Design review of a nanobody against a Terrabacteria 2Fe-2S ferredoxin

The site on this 2Fe-2S ferredoxin, from the Terrabacteria group, mixes exposed leucines with many acidic side chains and a few arginines. A binder has to cover nonpolar surface without stranding the neighbouring charges away from water. All structures and outcomes here are computed: they are a model's estimate of binding, with nothing measured.

Target sequence: MRHRVGHVSEVPDREALIVEVNSRSIGVFKVDDRLYAVKNVCPHKQAPLCRGTVGGTMLPSRPGEFDYGLEGEVLKCPWHGWEFDLATGECLFGVSGRRVKTYPVEVEEGQIYLEV

Starting nanobody: EVQLVESGGGLVQTGDSLRLSCAASGSDISNLIMAWFRQAPGKQRELVARVLASGRTLYADFAKVRFTISRDTAKQTVYLQMSSLRPEDTAVYYCAVDLAGRRYWGQGTQVTVSS

The two are predicted to dock like this:
Amino acid sequence: MRHRVGHVSEVPDREALIVEVNSRSIGVFKVDDRLYAVKNVCPHKQAPLCRGTVGGTMLPSRPGEFDYGLEGEVLKCPWHGWEFDLATGECLFGVSGRRVKTYPVEVEEGQIYLEV
Amino acid sequence: EVQLVESGGGLVQTGDSLRLSCAASGSDISNLIMAWFRQAPGKQRELVARVLASGRTLYADFAKVRFTISRDTAKQTVYLQMSSLRPEDTAVYYCAVDLAGRRYWGQGTQVTVSS
């Protein structure tokens, strides 16, 4: 079922617009022209995940080399720094098999719709 | 500078399989993050799958069951094996690599799935 949750202009760059749909707290993110929707609960200790930081991640690299990737596609939990892929909800490092729920996002004439 | 060239797209029927290839040159991809994205007309470009430097793979929900990403370092090629194709999989498929804080894209290959 599709829910209108606001206008794209209401979403700060890289910061969530927090909405409630069907008693679920959901963060809507805008990164450049890409929109994501993520459940606002970290699977570790139920932190408010969508108050975390959007950026990239430093990957294991050889000494003296810089290996940075996924810019704008990683959400870091504010409590313990677990990192999740915004597109898939998968935890990048840490406990295997942990993931957060993501929701399809559609935009029509600037209006944001979520499928919950 | 790294260059990516996708191939393997085409017109297929619902239920068919296709394997897309992404040939990389100009850099060794063995330990890089590589991904497939797709873009259907009028829609946002969306992630299909990633392979991380560690070799771990991540998939969008629509792709988890039907698609497999893999990397062949000897051939410097990344593949997307697609099975049980549906009309909603119709899109231009793009290969991407993250290197030194930047993302590089191929030109894309068209996949069209008829009913």
């Amino acid at each position: 079922m599709r829910h209108r949750v606001g206008h794209v202009s209401e979403v700060p760059d890289r910061e969530a617009l927090i909405v409630e749909v069907n008693s679920r707290s959901i963060g809507v993110f805008k990164v450049d022209d890409r929109l994501y929707a993520v459940k606002n609960v970290c699977p570790h200790k139920q932190a408010p995940l969508c108050r975390g930081t959007v950026g990239g991640t430093m990957l294991p690299s050889r000494p003296g080399e810089f290996d940075y990737g996924l810019e704008g596609e990683v959400l870091k939990c504010p409590w313990h720094g677990w990192e999740f892929d915004l597109a898939t909800g998968e935890c990048l490092f840490g406990v295997s098999g942990r993931r957060v729920k993501t929701y399809p996002v559609e935009v029509e004439e600037g209006q944001i719709y979520l499928e919950v | 500078e790294v260059q990516l060239v996708e191939s393997g797209g085409g017109l297929v029927q619902t239920g068919d399989s296709l394997r897309l290839s992404c040939a990389a040159s100009g850099s060794d991809i063995s330990n890089l993050i590589m991904a497939w994205f797709r873009q259907a007309p009028g829609k946002q470009r969306e992630l299909v799958a990633r392979v991380l430097a560690s070799g771990r793979t991540l998939y969008a929900d629509f792709a988890k069951v039907r698609f497999t990403i893999s990397r062949d370092t000897a051939k410097q090629t990344v593949y997307l094996q697609m099975s049980s194709l549906r009309p909603e999989d119709t899109a231009v498929y793009y290969c991407a690599v993250d290197l030194a804080g930047r993302r590089y894209w191929g030109q894309g290959t068209q996949v069209t799935v008829s009913s």

Numbering is sequential along each chain and follows no antibody scheme. Each step is made from the best design so far, called the reference, and compared with it. The starting nanobody is the first reference.

Step 1 changes isoleucine 33 to valine in CDR1, arginine 50 to valine in CDR2 and aspartate 98 to tyrosine in CDR3. It comes out far behind in the prediction. In the reference, all three binder residues meet target Leu70, and Arg50 also forms salt bridges with target Glu73 and Asp85. Valine cannot make those bridges, but the variant has no reliable pose, and no single change can be blamed.

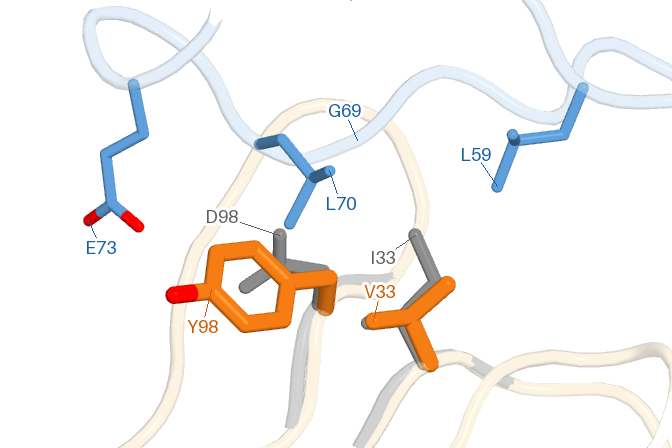
Aspartate 98 to tyrosine and isoleucine 33 to valine are laid onto the reference pose, with old side chains gray, new ones orange and target Leu59, Gly69, Leu70 and Glu73 blue. In every panel, a dashed line is a polar contact in that particular model; the text follows the consensus of the predictions, so the two can differ.

Step 2 changes asparagine 31 to arginine, alanine 53 to arginine and glycine 101 to leucine, one in each CDR. Together they are predicted to destabilize the complex greatly. Binder Asn31 and Ala53 have no steady partners, and Gly101 only grazes target Tyr68. Lost contacts therefore do not explain the result, and the variant's placement is uncertain.

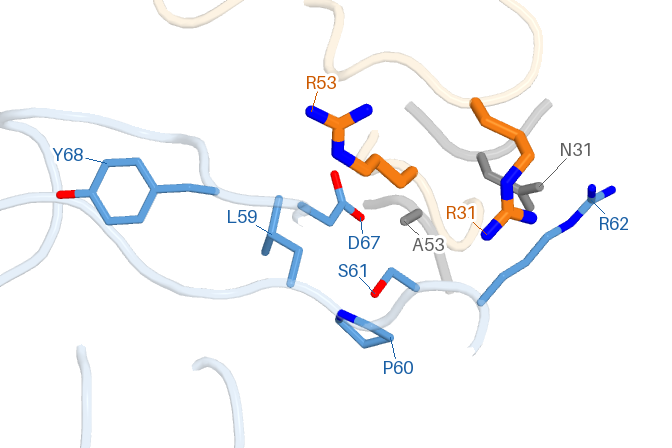
Alanine 53 to arginine and asparagine 31 to arginine appear with target Leu59, Pro60, Ser61, Arg62, Asp67 and Tyr68.

Step 3, arginine 103 to glutamate in CDR3, falls far behind in the prediction. Binder Arg103 forms a salt bridge with target Glu73. Reversing the charge probably turns attraction into repulsion, and no dependable pose emerges.

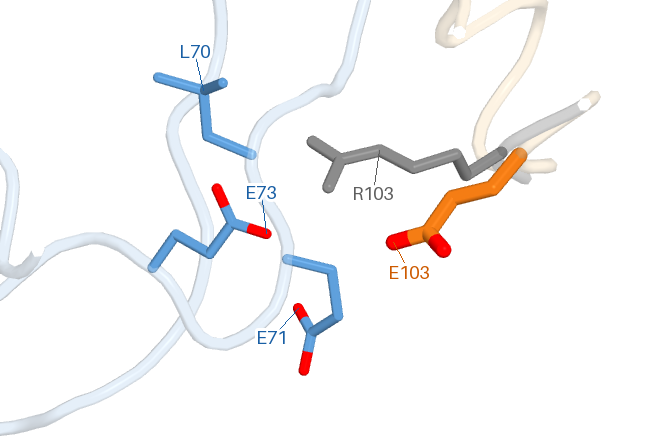
Arginine 103 to glutamate is overlaid on the reference pose beside target Leu70, Glu71 and Glu73.

Step 4 changes arginine 50 to tyrosine and is predicted to destabilize the complex severely. Binder Arg50 lies against target Leu70 while pairing with target Glu73 and Asp85. A tyrosine ring could supply packing but no positive charge, which may be why the variant finds no clear position.

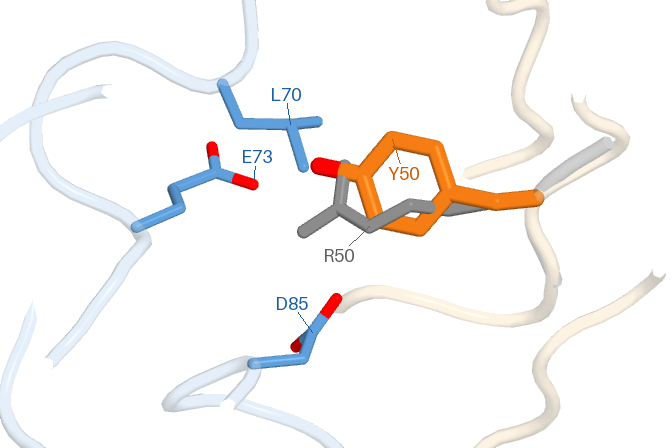
Arginine 50 to tyrosine is set on the reference pose with target Leu70, Glu73 and Asp85.

Step 5, arginine 103 to isoleucine, comes out far behind in the prediction. Isoleucine removes the bridge to target Glu73 without adding a negative charge, yet the pose still becomes unreliable. Taken with the glutamate result, this suggests that the salt bridge itself matters.

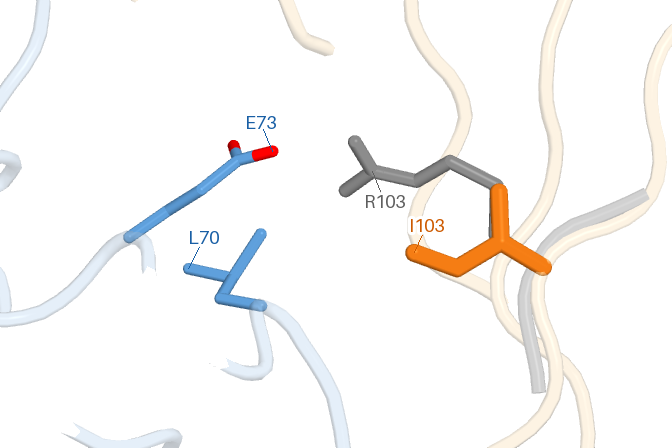
Arginine 103 to isoleucine is placed on the reference pose near target Leu70 and Glu73.

Step 6 changes arginine 50 to lysine, which is predicted to destabilize the complex greatly. Lysine keeps the charge, but the variant cannot be placed with confidence. Arginine's flat guanidinium group donates hydrogen bonds in several directions, so it can probably span target Glu73 and Asp85 in a way that lysine's single amine cannot.

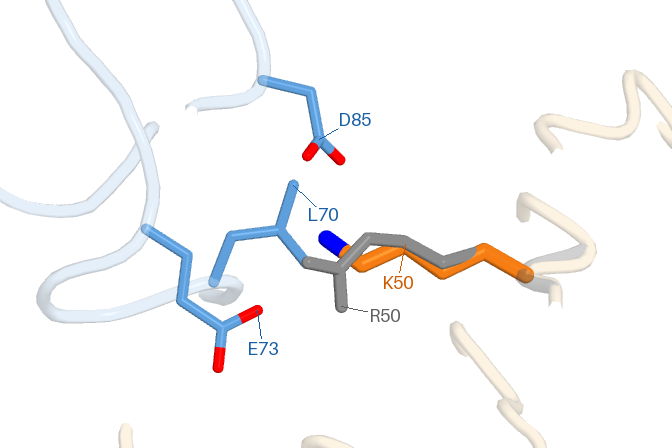
Arginine 50 to lysine is overlaid on the reference pose with target Leu70, Glu73 and Asp85.

Step 7, isoleucine 33 to aspartate, lands far behind in the prediction. Binder Ile33 rests against target Leu59 and Leu70, whereas the variant has no settled pose. A carboxylate is costly to bury against leucines, and the acidic surroundings may add to that cost.

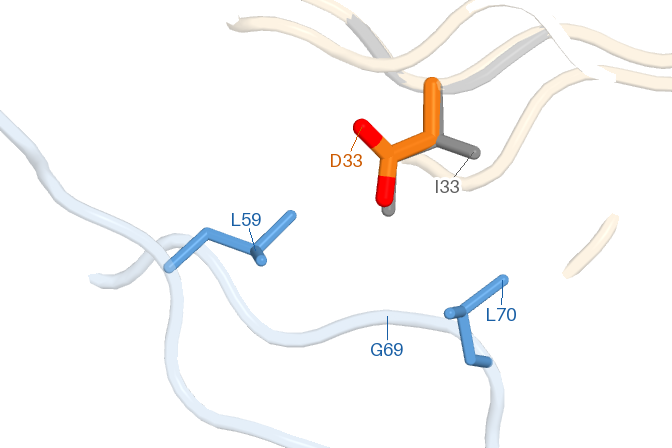
Isoleucine 33 to aspartate is laid onto the reference pose beside target Leu59, Gly69 and Leu70.

Step 8 combines isoleucine 33 to valine, arginine 50 to histidine and arginine 56 to glutamine. The set is predicted to destabilize the complex severely. Binder Arg56, in CDR2, pairs with target Glu90 and hydrogen bonds to the backbone of target Cys91 and Leu92. Removing both arginines plausibly leaves the target's acids without partners, though the pose is unresolved and the effects cannot be separated.

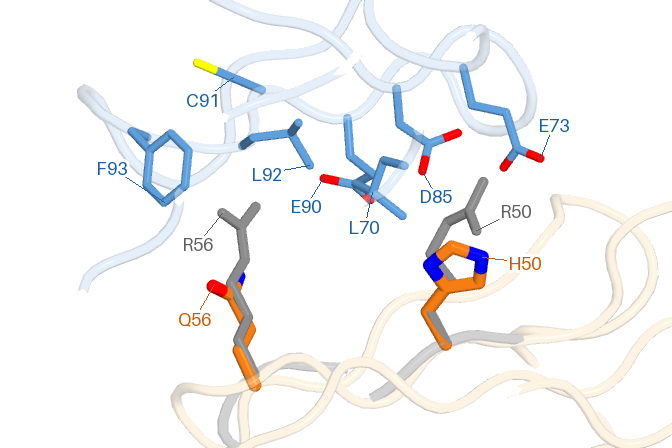
Arginine 56 to glutamine and arginine 50 to histidine are set on the reference pose with target Leu70, Glu73, Asp85 and Glu90 through Phe93.

Step 9, leucine 58 to arginine in CDR2, comes out behind in the prediction. Binder Leu58 sits against target Asp85 and Glu90, but an arginine there yields no trustworthy pose. Those acids already pair with binder Arg50 and Arg56, so another long cation may bring only crowding and repulsion.

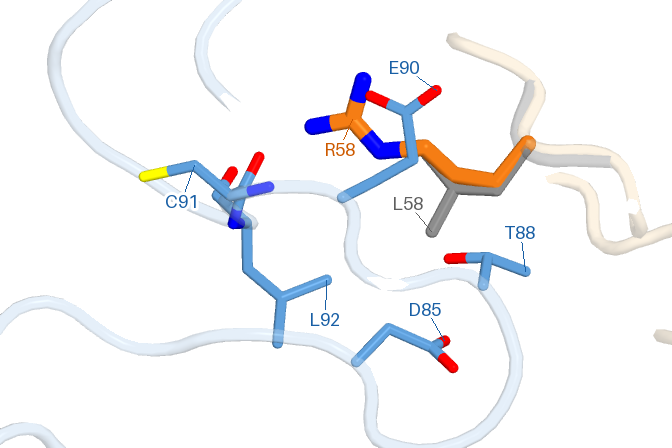
Leucine 58 to arginine is placed on the reference pose near target Asp85, Thr88, Glu90, Cys91 and Leu92.

Step 10 changes alanine 100 to leucine in CDR3 and is predicted to destabilize the complex. Binder Ala100 has no lasting contact with the target, and the variant's position is uncertain, so the contacts offer no explanation.

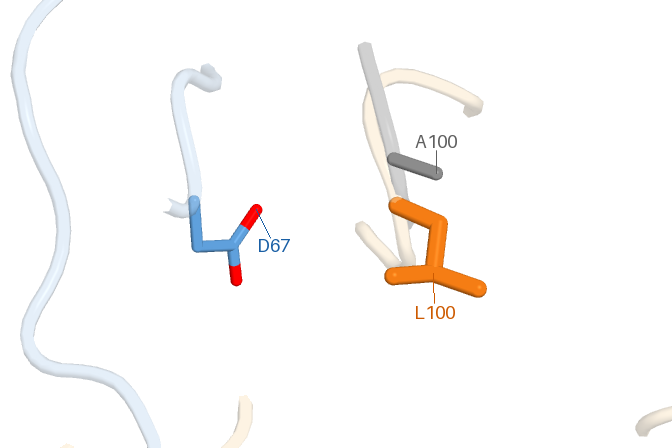
Alanine 100 to leucine appears with target Asp67.

Step 11 changes isoleucine 33 to tryptophan, arginine 56 to methionine and arginine 103 to valine. The prediction puts it far behind. The changes remove the charges that pair with target Glu90 and Glu73 and add a bulky ring where the binder meets target Leu59 and Leu70. Any of these could account for the lack of a convincing pose.

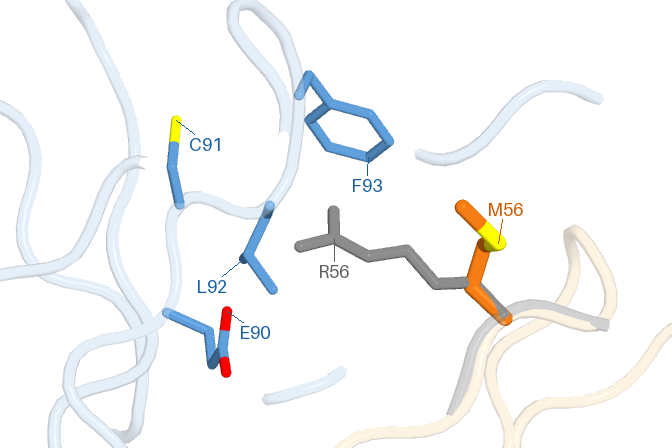
Arginine 56 to methionine is overlaid on the reference pose with target Glu90, Cys91, Leu92 and Phe93.

Step 12, tyrosine 59 to tryptophan in CDR2, comes out about level in the prediction. Either ring only brushes target Thr88, so the larger one seems to add nothing. The starting nanobody remains the reference.

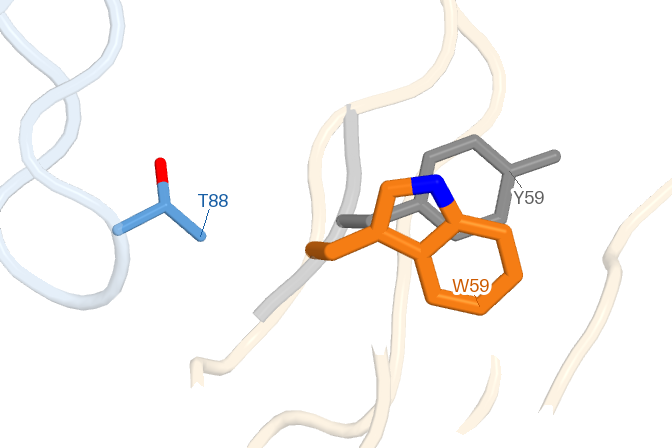
Tyrosine 59 to tryptophan is shown beside target Thr88.

Step 13 changes alanine 53 to asparagine, aspartate 98 to tyrosine and alanine 100 to glycine. The combination is predicted to stabilize the complex. Binder Asn53 gains a hydrogen bond to the backbone of target Pro60. Where binder Asp98 touches target Gly69 and bonds to the Leu70 backbone, Tyr98 lies against target Leu70 and Glu73 and hydrogen bonds to the latter. Binder Gly100, like the alanine, has no steady partner.

Elsewhere, binder Lys43 gains a salt bridge with target Glu106 and binder Gln44 settles against target Leu35, while binder Arg103 comes near the like charge of target Arg34. Trading an acid for a neutral hydrogen bond donor plausibly suits this acidic patch, but no change is isolated, and Tyr98 also belongs to the set that falls behind in step 1. All three changes carry forward into the new reference.

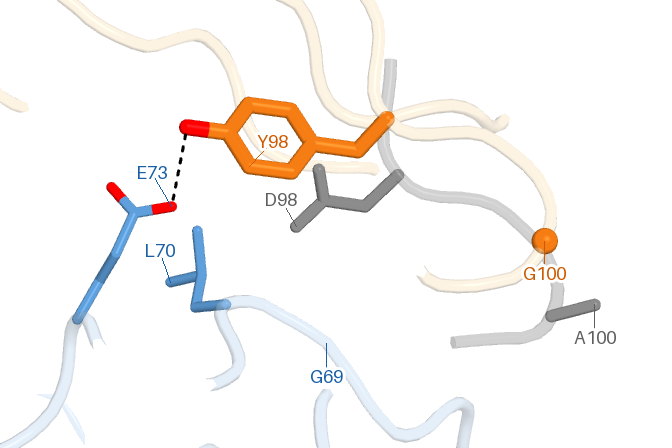
Aspartate 98 to tyrosine and alanine 100 to glycine appear with target Gly69, Leu70 and Glu73.

Step 14, leucine 58 to isoleucine, comes out ahead in the prediction. In the current reference, binder Leu58 packs only against target Glu90, while Ile58 reaches both Glu90 and Thr88. The side chains are the same size, so branching closer to the backbone probably gives a better fit. Ile58 joins the reference.

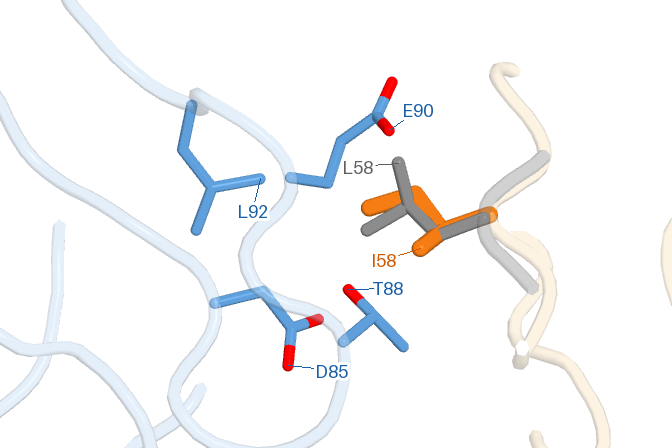
Leucine 58 to isoleucine is shown with target Asp85, Thr88, Glu90 and Leu92.

Step 15 changes arginine 56 to tyrosine and is predicted to destabilize the complex greatly. Binder Arg56 here makes a salt bridge with target Glu90 and a hydrogen bond to the backbone of target Cys91. Tyr56 offers only a hydrogen bond to Glu90, apparently a poor substitute for a charged group that also holds the backbone.

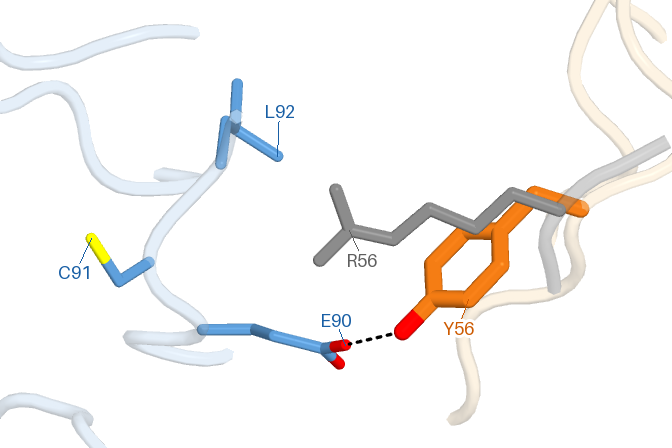
Arginine 56 to tyrosine appears beside target Glu90, Cys91 and Leu92.

Step 16, asparagine 53 to methionine, is predicted to stabilize the complex. Binder Asn53 bonds to the backbone of target Pro60 and touches Ser61. Met53 gives up that bond but lies along target Leu59, Ser61 and Asp67, and binder Ser54 now meets Pro60. The wider packing of a long, flexible side chain seems to outweigh the lost hydrogen bond, and Met53 is carried forward.

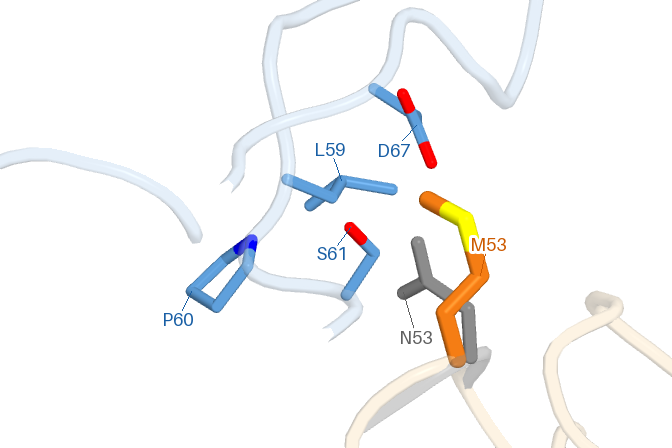
Asparagine 53 to methionine is shown with target Leu59, Pro60, Ser61 and Asp67.

Step 17, serine 54 to tyrosine in CDR2, comes out behind in the prediction. Both side chains rest on target Pro60. Aromatic rings often stack well on proline, but this one gains no new partner, and the contacts do not show why it fares worse.

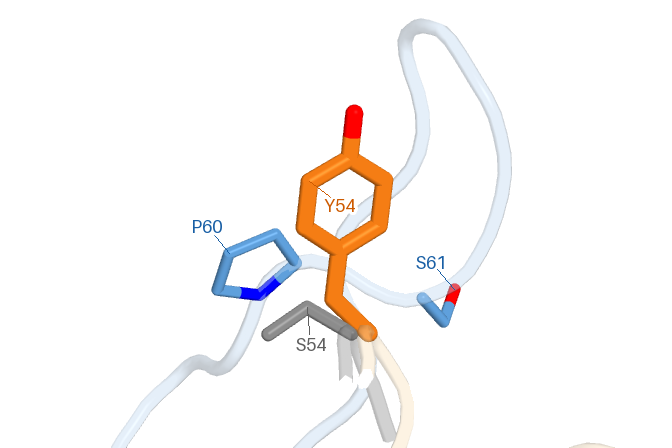
Serine 54 to tyrosine appears with target Pro60 and Ser61.

Step 18 changes tyrosine 98 to leucine and is predicted to destabilize the complex severely. Binder Tyr98 covers target Leu70 and Glu73 and hydrogen bonds to the glutamate, while the leucine variant has no dependable pose. Nonpolar bulk alone appears insufficient, although this change cannot separate the value of the ring from that of its hydroxyl.

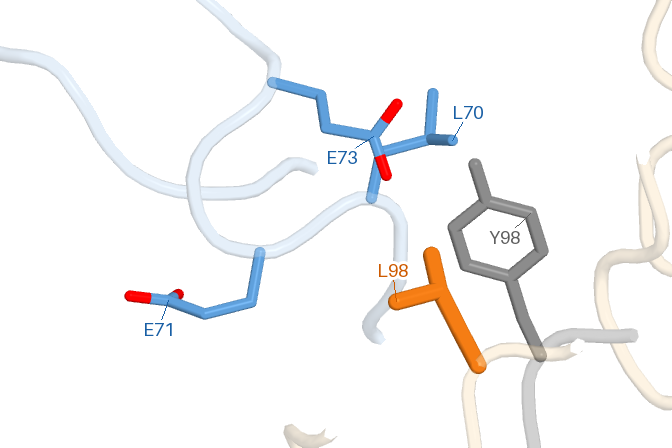
Tyrosine 98 to leucine is laid onto the reference pose near target Leu70, Glu71 and Glu73.

The best design is the one from step 16. Relative to the start, it changes alanine 53 to methionine, leucine 58 to isoleucine, aspartate 98 to tyrosine and alanine 100 to glycine. It comes out far ahead of the starting nanobody in the prediction, with moderate confidence in its modelled interface.

Final sequence: EVQLVESGGGLVQTGDSLRLSCAASGSDISNLIMAWFRQAPGKQRELVARVLMSGRTIYADFAKVRFTISRDTAKQTVYLQMSSLRPEDTAVYYCAVYLGGRRYWGQGTQVTVSS

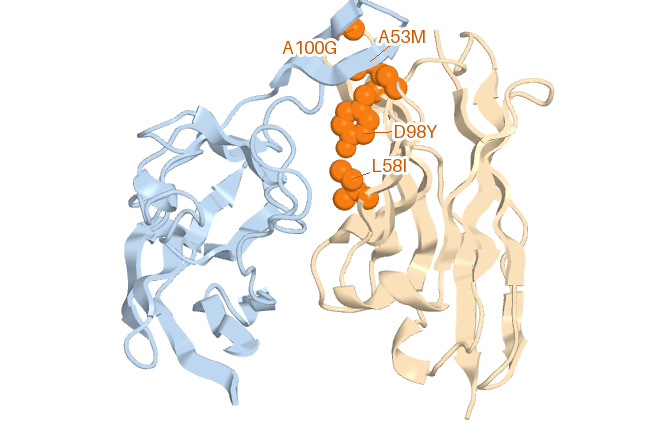
The whole final complex is shown with the target pale blue, the binder pale orange and the side chains that differ from the start as orange spheres.

The predictions favor a binder that meets this target's acids with well-placed arginines: Arg50 for target Glu73 and Asp85, Arg56 for target Glu90 and the Cys91 backbone, and Arg103 for target Glu73. Around target Leu70 they favor nonpolar Ile33 and Tyr98, which both packs and hydrogen bonds. They also prefer flexible methionine at binder position 53, reaching target Leu59, and beta-branched isoleucine at 58, reaching target Thr88. In the framework, binder Gln44, Leu47 and Asp61 meet target Leu35, Ala87 and Arg99 respectively, but their importance is untested. So is the cost of binder Lys64 and Arg103 lying near target Arg99 and Arg34.

The predictions disfavor replacing any of the three arginines, even with lysine at binder position 50. They also weigh against aspartate at 33, leucine at 98, an extra arginine at 58, and the larger side chains tried at 54 and 100. What they favor is keeping the central salt bridges and improving the fit of the uncharged side chains around them.